Q: The target is a STAS/SEC14 domain-containing protein from Cytophagales: MISKSARSLYFENSIGRIWEEPEGFLRLEYRAGLREPVQFRALLTHAVQALSRRRWEKMLVDQREMAPLSPGEQEWMATEWLPRAVQEGGYRYGAILIANNVFARLAMNQYVMASRGQSHAYRTFETEETAVAWLLAQPKPLG

The starting design is a 64-residue minibinder: SREELLRRLFRAYRRYNRLADRWDRYLSENDDDEDDEEAKRLKRQVRRALERLVRLDEEYEASQ

Predicted structure:
Amino acid sequence: MISKSARSLYFENSIGRIWEEPEGFLRLEYRAGLREPVQFRALLTHAVQALSRRRWEKMLVDQREMAPLSPGEQEWMATEWLPRAVQEGGYRYGAILIANNVFARLAMNQYVMASRGQSHAYRTFETEETAVAWLLAQPKPLG
Amino acid sequence: SREELLRRLFRAYRRYNRLADRWDRYLSENDDDEDDEEAKRLKRQVRRALERLVRLDEEYEASQ
Repeated sequence: MISKSARSLYFENSIGRIWEEPEGFLRLEYRAGLREPVQFRALLTHAVQALSRRRWEKMLVDQREMAPLSPGEQEWMATEWLPRAVQEGGYRYGAILIANNVFARLAMNQYVMASRGQSHAYRTFETEETAVAWLLAQPKPLG
Repeated sequence: SREELLRRLFRAYRRYNRLADRWDRYLSENDDDEDDEEAKRLKRQVRRALERLVRLDEEYEASQ
């Protein structure tokens, strides 16, 4: 098993971090607390860039400490970010480490429902082990 | 009661959503100027609303 010291930090700002995992997926970690809109958009834009550069399709999204997505964040993600992530980044599989806060879970579910028109798959998990196992089981690019 | 606590929790959630949406819209209409005095005022309101939501969620979880 490759240790955590083998992962590479791609980007970090006040609301989160993006790691490149040696197994071929991104790890997007949300911090607790309020998210400034510019920083939120920057973090997610960098996730698309990292997927594109690596030709990766998979993300582990750690939402455990995440504050609820606001209506504006949900709308921007569904209408602006996700289409770019799919089309430009090649994003296909998102494993969500479920948020501790019940309303953060509700808000994420609302976003997932609003985004069903895209060719991607989100699935939620209570543990990192099961989330990673699911991601690694998904088809590899360039079949 | 847990029922009253749950009602307070949903109210806090709706308030957080309204304020966060207002803050985001204000920034988008004002060139994302985070140093703008109204933007800073809205940010403080959203921060306080989030802090209350988190405290109520913790209280609700502890009551189970």

Where do they meet?

A: The binder's two helices and connecting loop lie against three stretches of the target: G33 to R41, A67 to W76, and N101 to A107. All structures and outcomes here are computed predictions, untested by experiment.

Q: Binder loop residue E34 sits near the like-charged target E36, and V46 in helix 2 rests on target L34. Does E34→K + V46→F make the binder stickier?

A: No, it is predicted to be far less sticky. The variant has no reliable placement, so contacts cannot explain why.

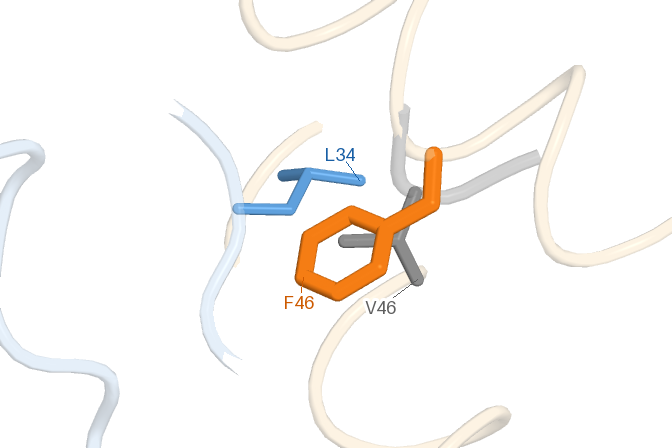
V46→F beside target L34, with the old side chain gray, the new one orange and the target blue. In every panel, a dashed line is a polar contact in that particular model; some don't hold up in repeat predictions, and the text doesn't count them.

Q: In helix 1, Y13 touches target P68, F103 and L106, Y16 packs against target P68 and hydrogen-bonds to its backbone, and N17 meets target P71. Would Y13→M + Y16→F + N17→W be a stronger or weaker candidate?

A: Much weaker, the predictions suggest. M13 keeps target P68 and F103, and W17 keeps P71, but F16 only grazes the target. Phenylalanine lacks tyrosine's hydroxyl, and the lost hydrogen bond may contribute.

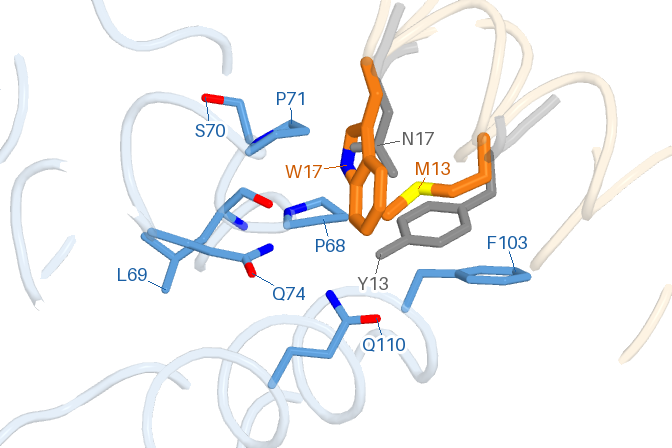
N17→W and Y13→M near target P68, P71 and F103.

Q: Y16 has that backbone bond, while L9 touches target F103 and L27 target P37. How does L9→Y + Y16→H + L27→M look for binding?

A: Poor; predicted binding deteriorates sharply. Y9 and M27 keep their partners, but H16 makes no lasting contact. Although D57 gains target N101, F10 loses target F103 and Y13 loses target P68, suggesting a loosened helix 1.

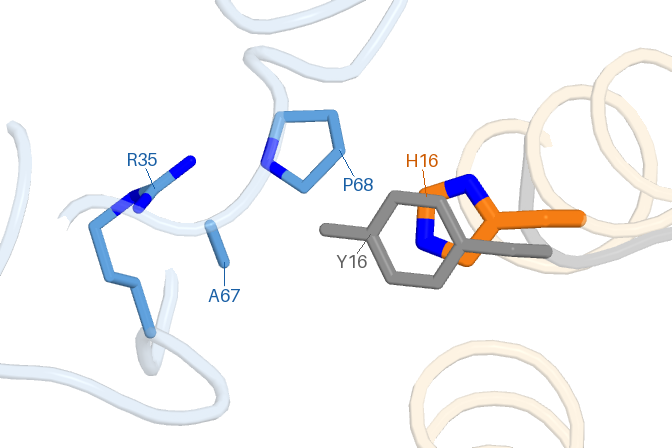
Y16→H near target R35, A67 and P68.

Q: R47 in helix 2 only brushes target L34. Is R47→L better, worse or equivalent?

A: A worse binder, as modelled. Leucine does settle against target L34, but binder Y13 loses target P68, which may outweigh that gain.

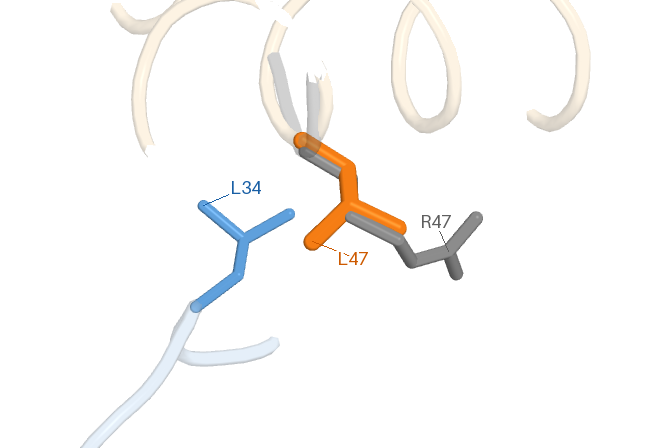
R47→L beside target L34.

Q: L53 in helix 2 lies against target F103. Does L53→F make the binder stickier?

A: Yes, stickier by prediction, and this becomes the working design. F53 reaches target P68, N101 and F103, and binder D57 gains a hydrogen bond to N101, though Y16 stops packing against P68. The larger ring probably bridges two target stretches better.

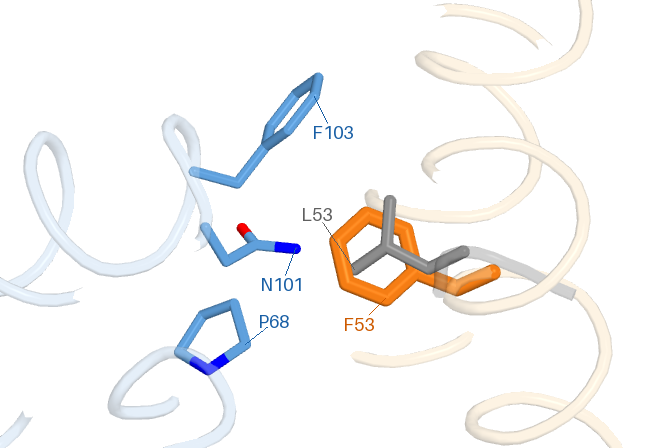
L53→F among target P68, N101 and F103.

Q: Binder E34 still faces the negative target E36. Would E34→Y be a stronger or weaker candidate?

A: Neither; it is predicted to be equivalent, so E34 stays. Tyrosine covers target E36, P37 and V38 and hydrogen-bonds to V38's backbone. Losses elsewhere may offset this: binder D32 leaves V38, and D21 loses its bond to target G72's backbone.

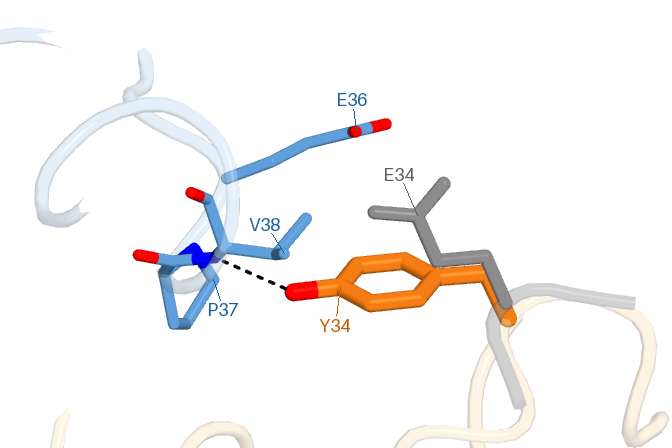
E34→Y beside target E36, P37 and V38.

Q: With F10 on target F103 and E34 near target E36, how does F10→Y + E34→D look?

A: Poor; computed binding deteriorates. Y10 keeps F103, while the shorter D34 has no stable partner. Binder D32 loses target V38 and its salt bridge to target R41, so a disturbed loop may be responsible.

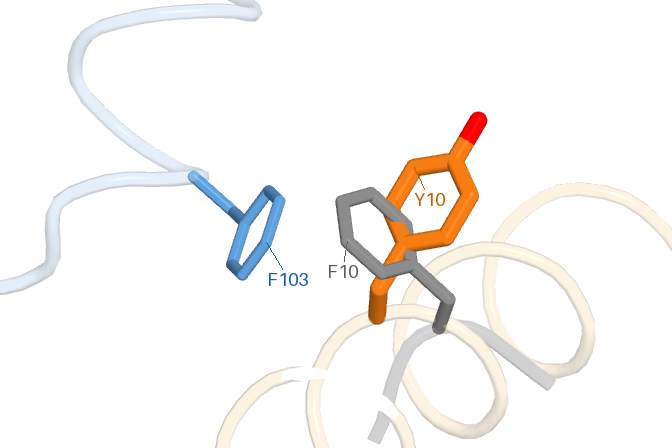
F10→Y beside target F103.

Q: E34 neighbours target E36, V46 touches target L34, and F53 spans target P68, N101 and F103. Is E34→Q + V46→Y + F53→N better, worse or equivalent?

A: A far worse predicted binder. Q34 and N53 hydrogen-bond to target E36 and N101 respectively, and Y46 keeps L34. But the ring's packing at 53 disappears, and binder W23 loses target L34 and R35. The new contacts apparently cannot replace that buried surface.

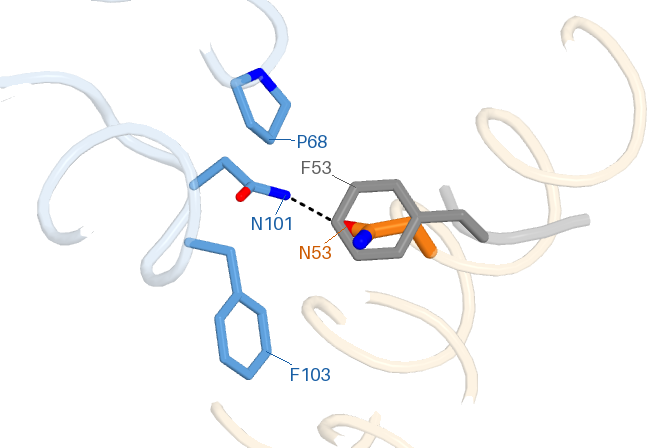
F53→N among target P68, N101 and F103.

Q: F10 meets target F103, R47 skims target L34, and L50 in helix 2 covers target G33 and L34. Does F10→L + R47→N + L50→A make the binder stickier?

A: No, it is expected to be far less sticky. No dependable bound arrangement emerges. All three side chains shrink, so lost packing is plausible, but no single swap can be blamed.

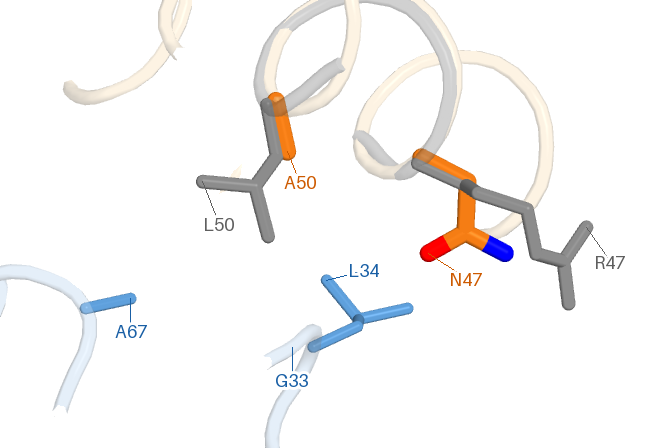
L50→A and R47→N, laid onto the working design's pose, near target G33, L34 and A67.

Q: F10 rests on target F103, while S28, late in helix 1, has no regular partner. Would F10→I + S28→R be stronger or weaker?

A: Stronger, the predictions suggest, and both swaps join the working design. I10 keeps F103, R28 lies against target W76, and binder E34 gains target V38. Arginine's long reach to the aromatic ring may outweigh its closeness to the positive target R41, though neither swap is isolated.

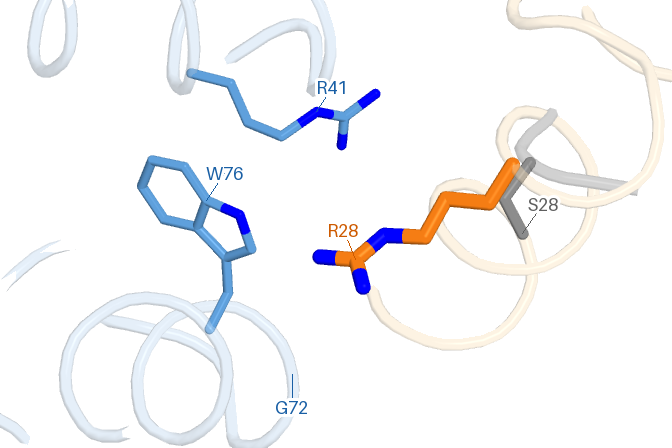
S28→R near target R41, G72 and W76.

Q: Y13 touches target P68 and F103. In helix 2, K43 and V46 meet target L34, with K43 also salt-bridging target E36. How does Y13→N + K43→N + V46→T look?

A: Unremarkable, with predicted binding unchanged, so it is set aside. N13 keeps only F103, T46 keeps L34, and N43 loses the salt bridge. The contacts don't explain why this costs so little.

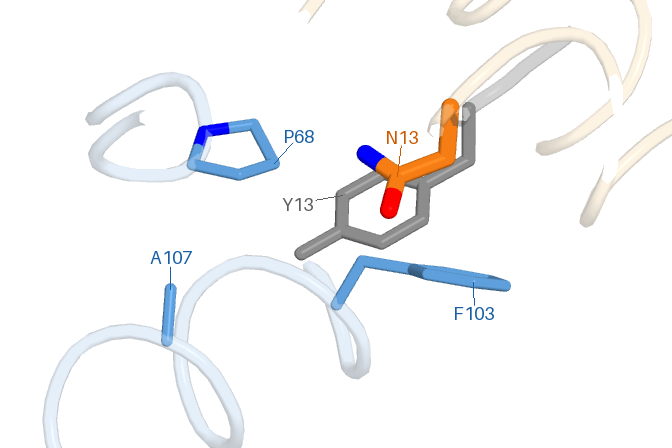
Y13→N near target P68, F103 and A107.

Q: D57 in helix 2 hydrogen-bonds to target N101. Is D57→N better, worse or equivalent?

A: Equivalent, as modelled, and D57 stays. Asparagine merely brushes target N101 and F103, so that bond probably adds little.

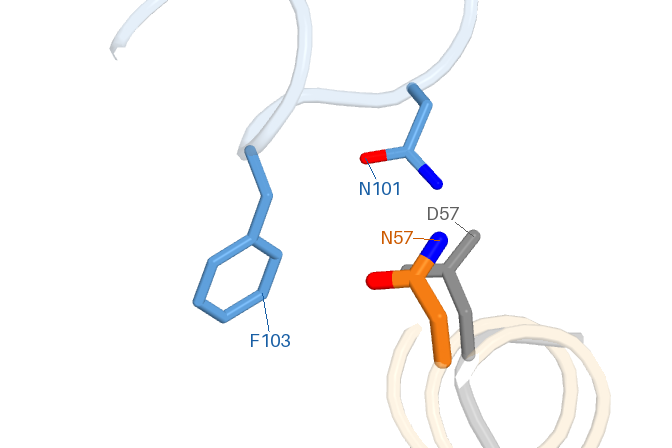
D57→N near target N101 and F103.

Q: W23 in helix 1 lies across target L34, R35, E36 and P37, R25 has no steady partner, and K43 meets target L34 and E36. Does W23→Y + R25→D + K43→R make the binder stickier?

A: No, far less sticky by prediction. Y23 hydrogen-bonds to E36 but packs only against P37, while R43 keeps the E36 salt bridge and loses L34. Giving up tryptophan's broad coverage is a likely contributor.

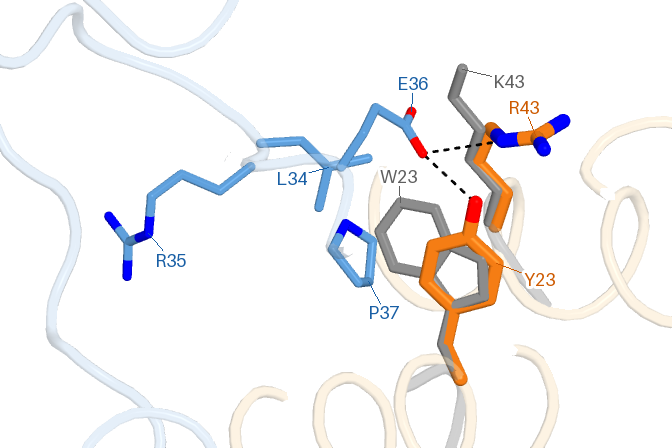
W23→Y and K43→R along target L34, R35, E36 and P37.

Q: Y13 contacts target P68 and F103. Would Y13→F be stronger or weaker?

A: Neither; predicted binding is about equal, and Y13 stays. Phenylalanine keeps both contacts, so the hydroxyl seems dispensable.

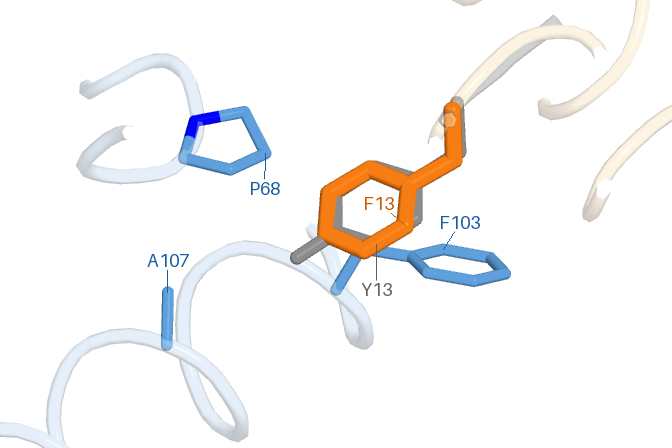
Y13→F near target P68, F103 and A107.

Q: R22 in helix 1 makes no lasting contact, K43 meets target L34 and E36, and V46 touches target L34. How does R22→A + K43→R + V46→T look?

A: Promising: modelled binding improves, and the working design takes all three. R43 and T46 keep the same partners, salt bridge included, and A22 has none, so these contacts don't explain the gain. Alanine might steady the helix.

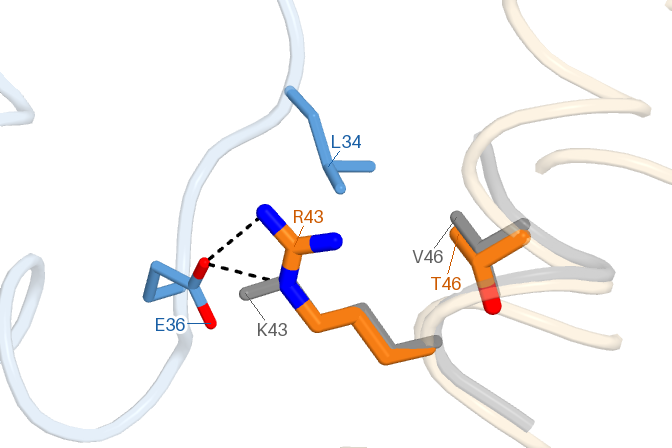
K43→R and V46→T beside target L34 and E36.

Q: L9 touches target F103, R28 lies on target W76, and E61 in helix 2 grazes target V102. Is L9→F + R28→E + E61→Q better, worse or equivalent?

A: A worse predicted binder. F9 adds target V102, but E28 and Q61 lack stable contacts, and binder D21 loses its hydrogen bond to target S70. Losing W76 and S70 may outweigh the added packing.

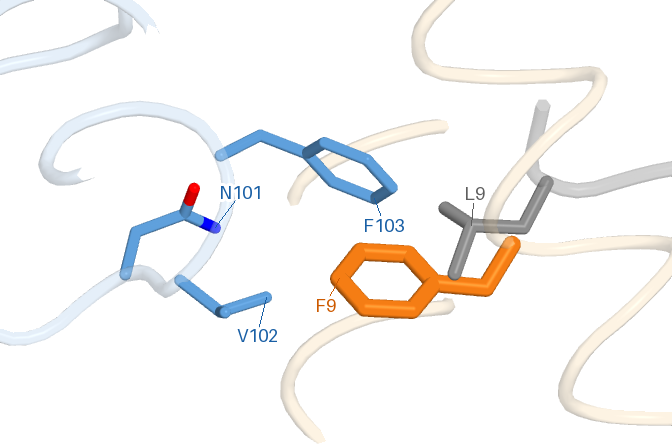
L9→F near target N101, V102 and F103.

Q: W23 covers target L34 through P37, R28 meets target W76, and T46 touches target L34. Does W23→V + R28→L + T46→L make the binder stickier?

A: No, it is computed to be less sticky. L28 packs against target P37 and R41, and L46 keeps L34, but the small V23 loses touch with the target. Binder D24 and D32 also lose their salt bridges to R41. Either kind of loss could matter.

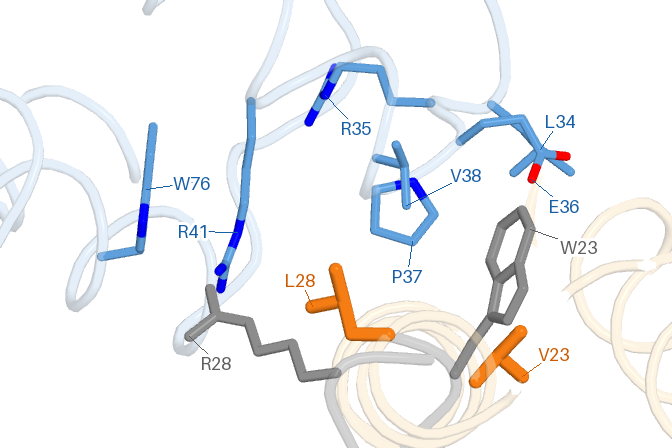
R28→L and W23→V near target L34, P37, R41 and W76.

Q: In helix 1, D21 contacts target S70, P71 and G72, and D24 touches target P37 and salt-bridges R41. L50 covers target G33 and L34. Would D21→T + D24→Q + L50→N be stronger or weaker?

A: Neither; it is predicted to be equivalent and is not carried forward. T21 keeps the bond to G72's backbone, Q24 trades the salt bridge for hydrogen bonds to target S70 and E73's backbone, and N50 keeps L34. Binder R25 gains a salt bridge to target E75, while R43 loses packing. Gains and losses plausibly cancel.

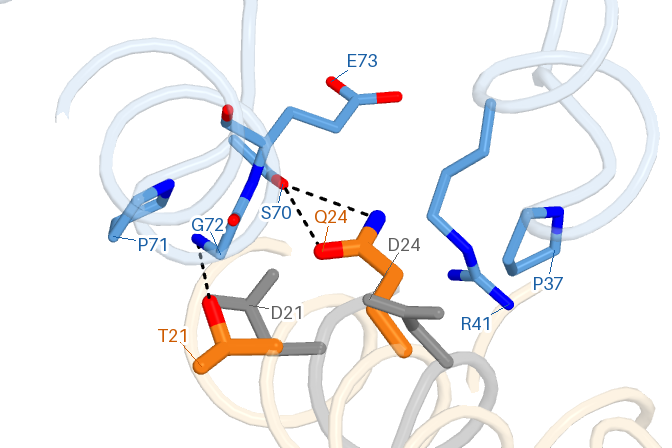
D24→Q and D21→T near target R41, S70, G72 and E73.

Q: Which design comes out best overall?

A: The one carrying F10→I + R22→A + S28→R + K43→R + V46→T + L53→F, with a confidently modelled interface and far better predicted binding than the start: SREELLRRLIRAYRRYNRLADAWDRYLRENDDDEDDEEAKRLRRQTRRALERFVRLDEEYEASQ

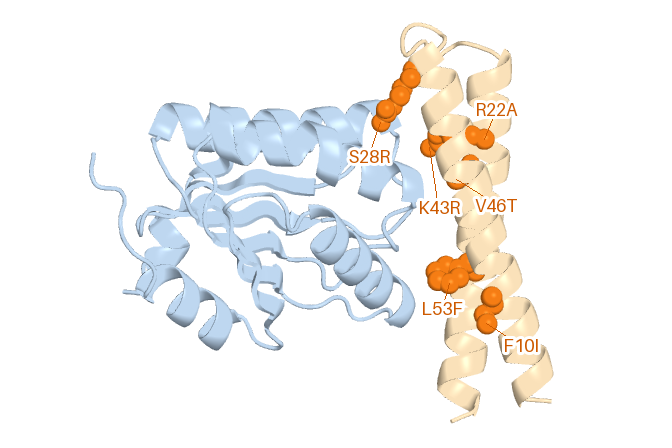
The final complex, with the target pale blue, the binder pale orange and the changed side chains as orange spheres.

Q: What does this target want from a binder?

A: The predictions favor broad aromatic packing: phenylalanine at binder position 53 against target P68 and F103, and tryptophan at 23 across target L34 to P37. They also favor tyrosine at 16, arginine at 28 reaching target W76, and aspartate at 32 pairing with target R41. Among these, only F53 is supported by a single swap.

Binder positions 13 and 57 appear tolerant, and 46 suits compact valine or threonine. The predictions argue against shrinking 23 or 53, replacing Y16, putting leucine at 47 or adding bulk at 46, though most of that evidence comes from combined swaps. An added contact tends not to improve predicted binding when it displaces others.